Engineer: A phenylalanine juts from a helix in the target, a CHC2-type zinc finger domain-containing protein from Burkholderiales.

The target reads: MDSLRHSATAQARQIPTPPDSAFDRSRLPDPISYFENQGFALTGRGKWRTTRCDFHGGSDSMRVNSHSGGWCCMACGAKGGDVLAFHMQHLGLDFVQAARDLGCWTGANVQRPRAPAGLSAADALELAAFELQLAMIVLSDARRGVLPPDPDWQRFLQAAGRVQMLAQGAQ

The starting minibinder reads: QLTPAQFDAEVMKRLIDEAKAAGDEENIKSLRRQFVAGAKYEVPGMSRAEAEKIFDEIKDDDEKFEEFKEFAREVEAQ

A model of the two together, with the target as the first chain:
């Protein structure tokens, strides 16, 4: 049935697919580059740089650690341990939003599904068989040169996760 | 367009139609078991008998299948 793919393909857009893991601190941007990109002029030459504080309006009270990205205003006490904390407080973003903005969110922001209580091993095997058949449909389209739309690709990845969950729950 | 639950329903319908065209009665039985397991997994409180009745209705009736797709979308939205 080609209507599934054609409908989904017409609506498909290139969307980054997050990995299964969560926050990856090693992907945080360089602190100097981050603050300069946000429009802060950093002065000084050592590890600690000086800039304005937009939290209370100070012209030269914010100290930024150019290695760690830690920051502290010496006048109002606004502080954080890295550029992620600054991004959250400066833009009013929650942790996941800020991590995604900075490119250091590497996983889906959902708990992995668990098999419901009472699903028998036989039923789990039947469900896994369906998941495999669905995955083969998506792969067969890709092999024929039809790029799966992002929702179909995400469903394919979910199928793999469901099979793993079902195998674990069958014990 | 199709929601995730409606996509899964279309996949099942495609597999059913292919098995029917091939005359593969054993595969139809297997798909029936798969559908029942999936319905029990996705729909809280769904019984085997209810899932079997739904499969038997949608297998041969496109209007019932369209009703099922809307049902699946509604369950998913909750």
């Amino acid at each position: 049935m080609d209507s599934l793919r054609h409908s989904a393909t017409a609506q498909a857009r290139q969307i980054p697919t997050p990995p299964d893991s969560a926050f990856d601190r090693s992907r945080l941007p360089d602190p100097i580059s981050y603050f300069e990109n946000q429009g802060f002029a950093l002065t000084g030459r050592g590890k600690w740089r000086t800039t304005r504080c937009d939290f209370h309006g100070g012209s030269d009270s914010m100290r930024v650690n150019s290695h760690s990205g830690g920051w502290c205003c010496m006048a109002c006490g606004a502080k954080g341990g890295d550029v992620l904390a600054f991004h959250m407080q400066h833009l009013g973003l929650d942790f996941v939003q800020a991590a995604r903005d900075l490119g250091c969110w590497t996983g889906a922001n959902v708990q992995r599904p668990r098999a419901p209580a009472g699903l028998s091993a036989a039923d789990a095997l039947e469900l896994a068989a369906f998941e495999l058949q669905l995955a083969m449909i998506v792969l067969s389209d890709a092999r024929r040169g039809v790029l799966p739309p992002d929702p179909d690709w995400q469903r394919f990845l979910q199928a793999a996760g469901r099979v793993q969950m079902l195998a674990q729950g069958a014990q | 367009q199709l929601t995730p639950a409606q996509f899964d329903a279309e996949v099942m319908k495609r597999l059913i139609d292919e098995a029917k065209a091939a005359g593969d009665e054993e595969n139809i039985k297997s798909l029936r078991r798969q559908f029942v397991a999936g319905a029990k997994y996705e729909v809280p409180g769904m019984s085997r008998a209810e899932a079997e009745k739904i499969f038997d209705e949608i297998k041969d009736d496109d209007e019932k299948f369209e009703e099922f797709k809307e049902f699946a979308r509604e369950v998913e939205a909750q």

What surrounds that ring?

Analyst: The target's Phe130 lies among Leu127, Leu134 and Ile137, a hydrophobic strip bordered by charges such as Asp123, Glu126, Arg155 and Arg162. The binder covers it with its first two helices. All structures and outcomes here come from computation, not experiment.

Engineer: Each trial mutates the baseline, the best binder so far. Does methionine in place of Lys40 favour binding or disfavour it?

Analyst: It strongly disfavours it, by prediction. Lys40, on the binder's second helix, forms a salt bridge with the target's Asp123, which methionine cannot do. The variant has no reliable pose, so the cause is uncertain.

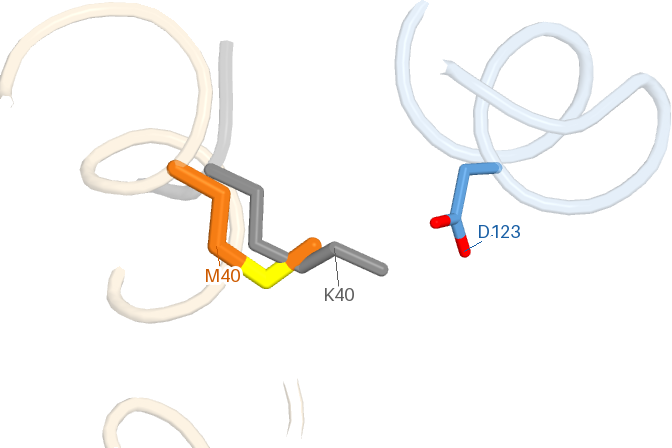
Methionine in place of Lys40 near the target's Asp123, with the old side chain gray, the new one orange and target residues blue. Only one of the repeated predictions is pictured each time, with dashes for its possible hydrogen bonds; the discussion ignores those that don't recur across predictions.

Engineer: Which way does affinity move with glycine in place of Asp8?

Analyst: Sharply upward in the prediction. On the first helix, Asp8 packs against the target's Phe130 and pairs with Arg155, whereas glycine only grazes them. The binder shifts, its Pro4 gaining the target's Pro151 and Arg155, and its Phe7 gaining Val138. Removing the side chain may let the helix settle better. Gly8 joins the baseline.

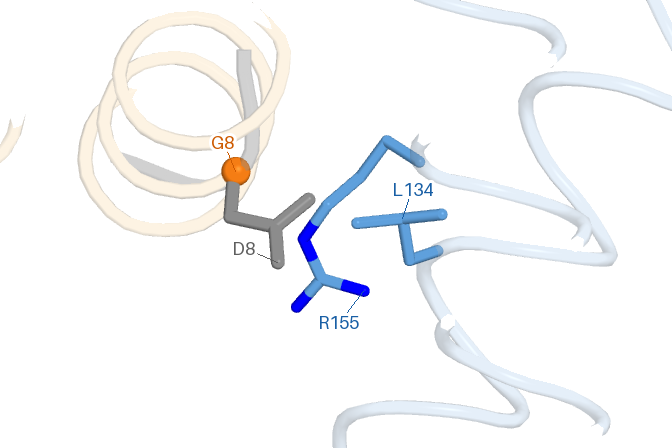
Glycine in place of Asp8, with the target's Leu134 and Arg155.

Engineer: Lysine in place of Gly8, isoleucine in place of Val11 and phenylalanine in place of Leu31: good idea or bad?

Analyst: Bad; predicted binding drops steeply, and no dependable pose emerges. Lysine could crowd the target's Arg155 with like charge, and isoleucine enlarges a residue already against Phe130, Leu134 and Ile137. Leu31 only brushes the target's Gln133. No single mutation can be blamed.

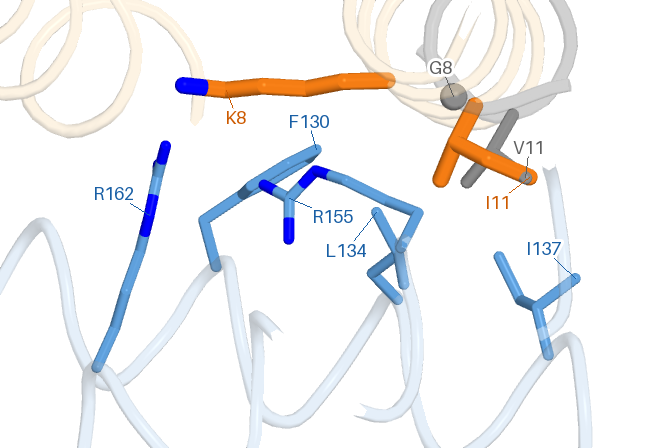
Lysine in place of Gly8 and isoleucine in place of Val11, with the target's Phe130, Leu134, Ile137, Arg155 and Arg162.

Engineer: How do arginine in place of Leu31, methionine in place of Lys40 and alanine in place of Glu50 change affinity?

Analyst: They are predicted to raise it. The pose shifts, and Arg31 hydrogen-bonds to the target's Gln133 while the binder's Gln34 stops doing so. Met40 skims the target's Leu119 and Asp123, and third-helix Ala50 skims Ser7. None earns the credit alone, but the Lys40 salt bridge appears dispensable in this setting. All three enter the baseline.

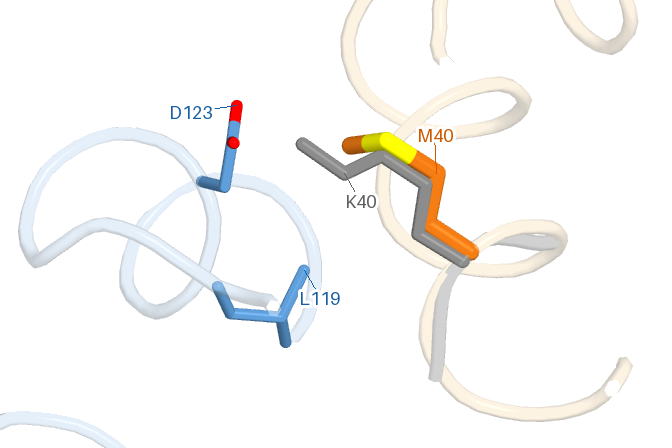
Methionine in place of Lys40, with the target's Leu119 and Asp123.

Engineer: Can you tell me whether aspartate in place of Gln34 makes a weaker or a stronger binder?

Analyst: A much weaker one, as modelled. Gln34, on the second helix, rests against the target's Glu126 and Phe130. Aspartate keeps the ring contact but puts a negative charge beside Glu126, which probably repels it. The binder's Ala37 also loses the target's Leu127.

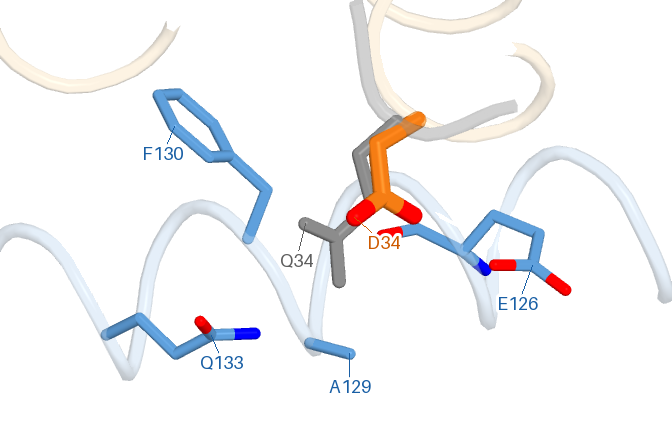
Aspartate in place of Gln34, with the target's Glu126, Ala129, Phe130 and Gln133.

Engineer: Evaluate tyrosine in place of Val43.

Analyst: It has no discernible effect on predicted affinity. Neither side chain at this loop position touches the target steadily, so the ring seems to add nothing. Val43 stays.

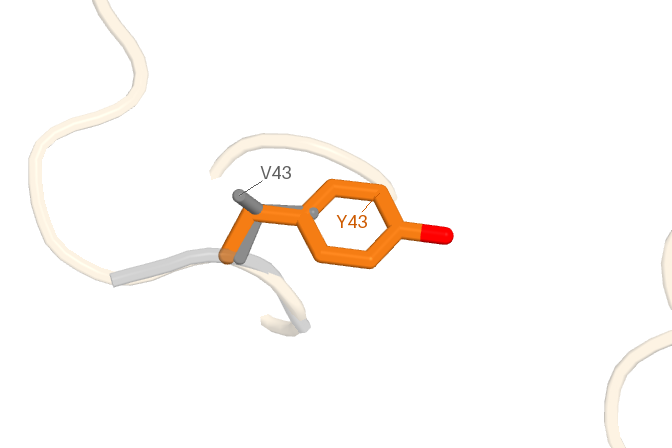
Tyrosine in place of Val43, with no target residue close enough to draw.

Engineer: Do alanine in place of Tyr41, leucine in place of Glu42 and aspartate in place of Glu67 favour binding or disfavour it?

Analyst: The prediction disfavours them. Tyr41, late in the second helix, spans the target's Leu119, Leu127 and Arg162; alanine reaches only Leu119. Leu42 still lies against Arg162 but cannot form the salt bridge, and Asp67 loses a faint contact with the target's Met1. The missing ring is a plausible cause, though it is not isolated.

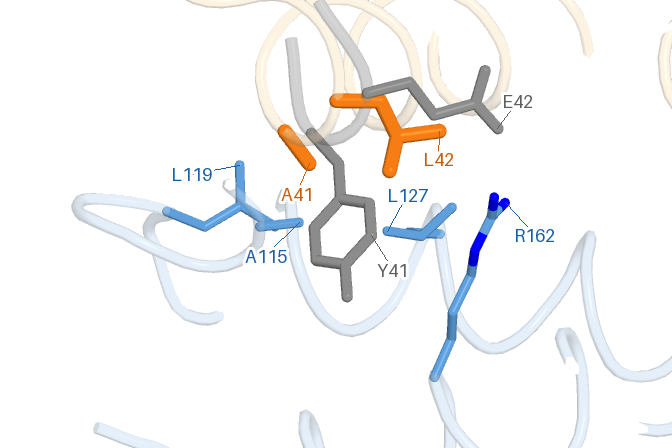
Alanine in place of Tyr41 and leucine in place of Glu42, with the target's Ala115, Leu119, Leu127 and Arg162.

Engineer: Where does affinity go with serine in place of Arg14?

Analyst: Nowhere; the computed affinity stays put. This first-helix arginine only grazes the target's Ile137, so there is probably little to lose when serine falls short of it. The baseline keeps Arg14.

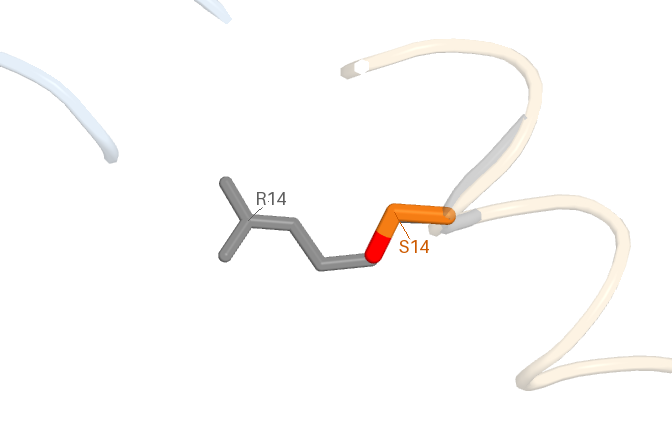
Serine in place of Arg14, with no target residue close enough to draw.

Engineer: Tyrosine in place of Arg14, phenylalanine in place of Arg31 and isoleucine in place of Glu76: good idea or bad?

Analyst: Bad; expected binding falls heavily, leaving no trustworthy pose. Phenylalanine cannot make Arg31's hydrogen bond to the target's Gln133, while Arg14 and Glu76 have little or no target contact. Both variants with Phe31 fare poorly, but each carries other mutations.

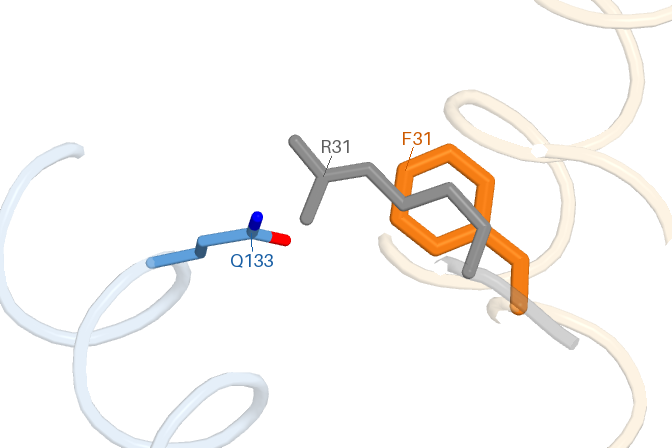
Phenylalanine in place of Arg31, with the target's Gln133.

Engineer: How does valine in place of Thr3 change affinity?

Analyst: It lowers it, in the model. Both residues sit just before the first helix and brush the target's Pro151, so the contacts don't explain the drop. Threonine often caps the start of a helix with its hydroxyl, a role valine could not fill.

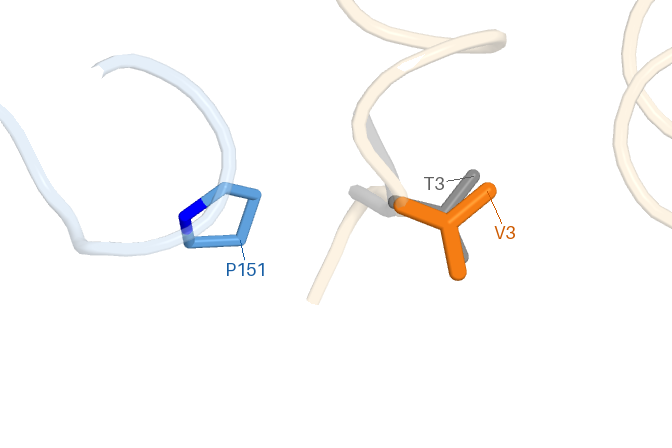
Valine in place of Thr3, with the target's Pro151.

Engineer: Would tyrosine in place of Met12 leave the binder weaker or stronger?

Analyst: About equivalent, by prediction. Either side chain packs from the first helix against the target's Phe130, suggesting room for different bulky groups. The pose shifts and the binder's Ala37 leaves the target's Leu127. Met12 remains.

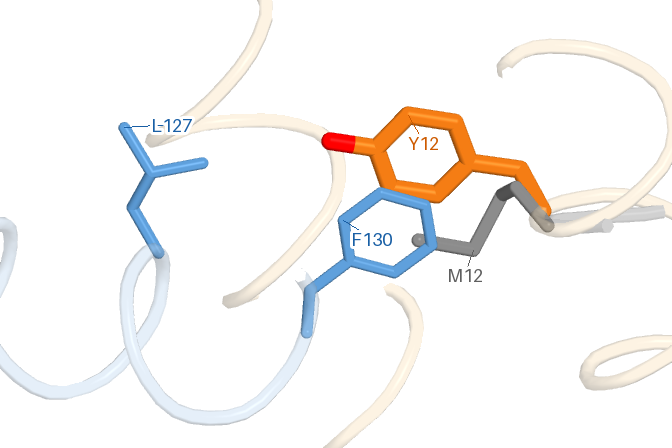
Tyrosine in place of Met12, with the target's Leu127 and Phe130.

Engineer: Evaluate isoleucine in place of Leu15.

Analyst: Predicted affinity decreases. Leu15, further along the first helix, covers the target's Phe130 and Gln133. Isoleucine keeps Gln133 but trades Phe130 for Ile137. Branching nearer the backbone seems to fit the ring less well, despite equal size.

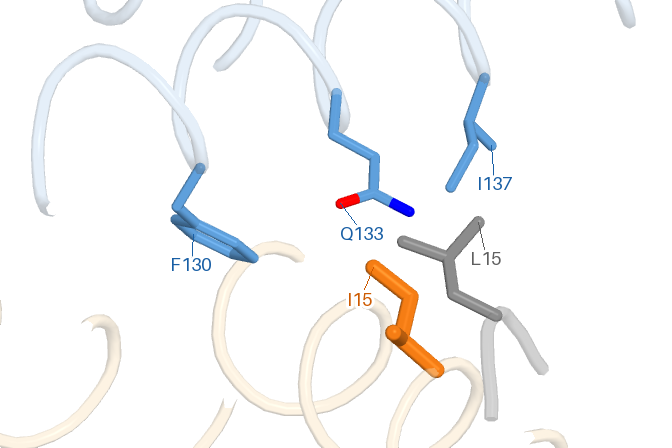
Isoleucine in place of Leu15, with the target's Phe130, Gln133 and Ile137.

Engineer: Does valine in place of Glu42 favour binding or disfavour it?

Analyst: Neither, the prediction suggests, and Glu42 stays. Valine gives up the salt bridge and most of the packing with the target's Arg162, but also removes a negative charge near its Glu131. These may cancel. That strengthens the suspicion that losing Tyr41 explains the earlier drop.

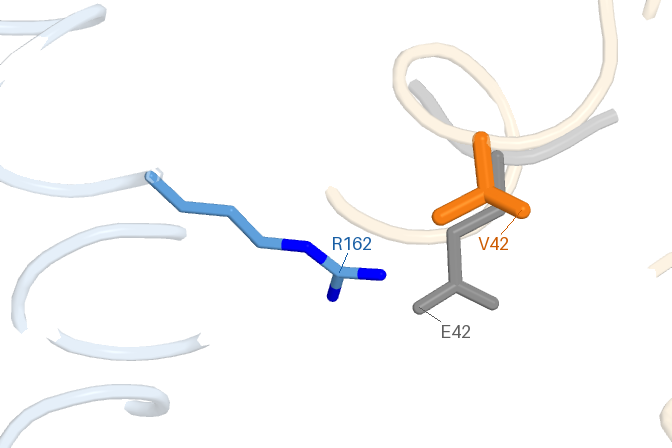
Valine in place of Glu42, with the target's Arg162.

Engineer: Which way does affinity move with leucine in place of Arg14, lysine in place of Glu42 and methionine in place of Phe71?

Analyst: Far downward in the model, with no credible pose. Lysine would bring positive charge toward the target's Arg162, and methionine removes a fourth-helix ring that lies on the target's Met1, Leu4 and Arg5. Either could matter, and Leu14 cannot be excluded.

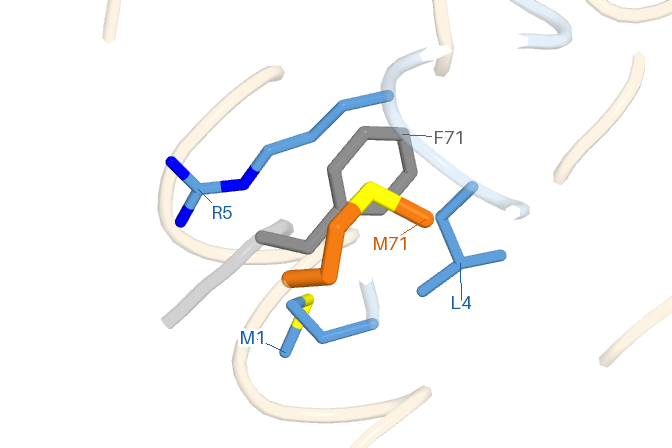
Methionine in place of Phe71, with the target's Met1, Leu4 and Arg5.

Engineer: Methionine in place of Val11, tryptophan in place of Phe68 and tyrosine in place of Glu74: good idea or bad?

Analyst: Neither, really; predicted binding holds steady. Met11 keeps the target's Leu134 and exchanges Phe130 for Ile137. Trp68 loses light contacts with the target's Met1 and Leu4. Tyr74 trades a salt bridge to its Arg5 for packing and a hydrogen bond with Asp82. Gains may offset losses, and none is kept.

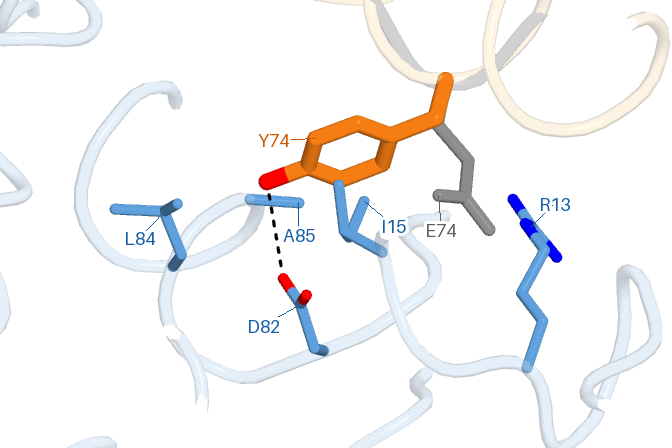
Tyrosine in place of Glu74, with the target's Arg13, Ile15, Asp82, Leu84 and Ala85.

Engineer: How does leucine in place of Gln34 change affinity?

Analyst: It is predicted to lower it greatly. Leucine keeps the target's Glu126 and Phe130 and adds Leu127, but the pose shifts. The binder's Arg31 loses its hydrogen bond to Gln133, and its Arg33 stops packing against Glu126. With aspartate also faring poorly, this spot seems to suit a neutral, polar side chain.

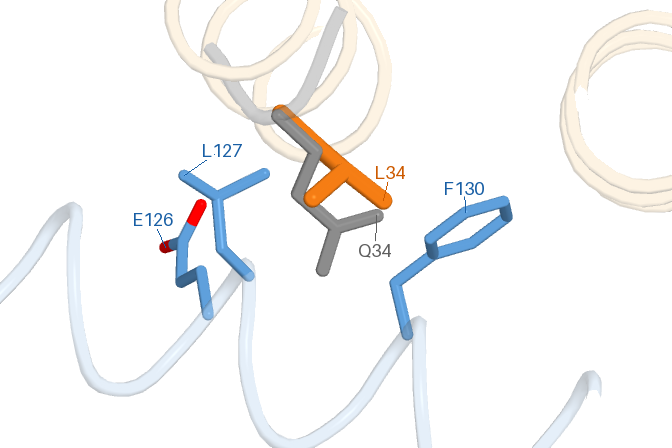
Leucine in place of Gln34, with the target's Glu126, Leu127 and Phe130.

Engineer: Which design comes out best overall?

Analyst: The one carrying Gly8, Arg31, Met40 and Ala50, which has a confident modelled interface and is predicted to bind far better than the start.

Its sequence is: QLTPAQFGAEVMKRLIDEAKAAGDEENIKSRRRQFVAGAMYEVPGMSRAAAEKIFDEIKDDDEKFEEFKEFAREVEAQ

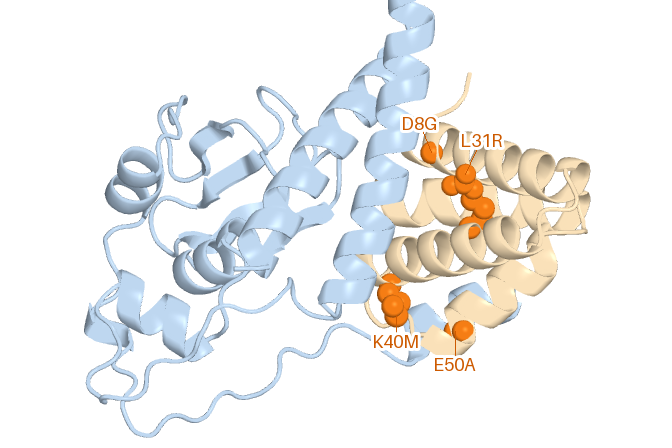
The final complex, with the target pale blue, the binder pale orange and the side chains that differ from the start as orange spheres.

Engineer: So what does this target want from a binder?

Analyst: The predictions favour hydrophobic cover over its Phe130 and Leu134 from the binder's Phe7, Val11, Leu15 and a bulky residue at 12, with glycine at 8 apparently letting that helix settle. The second helix does best with neutral, polar Gln34, alongside Arg31 bonding to the target's Gln133 and Arg33 pairing with Glu126. The binder's Tyr41 and Phe71 cover further patches, though neither is tested alone.

Binder positions 14, 42 and 43 each tolerate a substitution. The predictions argue against aspartate or leucine at 34, isoleucine at 15 and valine at 3, and more tentatively against phenylalanine at 31 or lysine facing the target's arginines. More hydrophobic contact is no guarantee of a gain, and a salt bridge may be worth giving up for a better fit.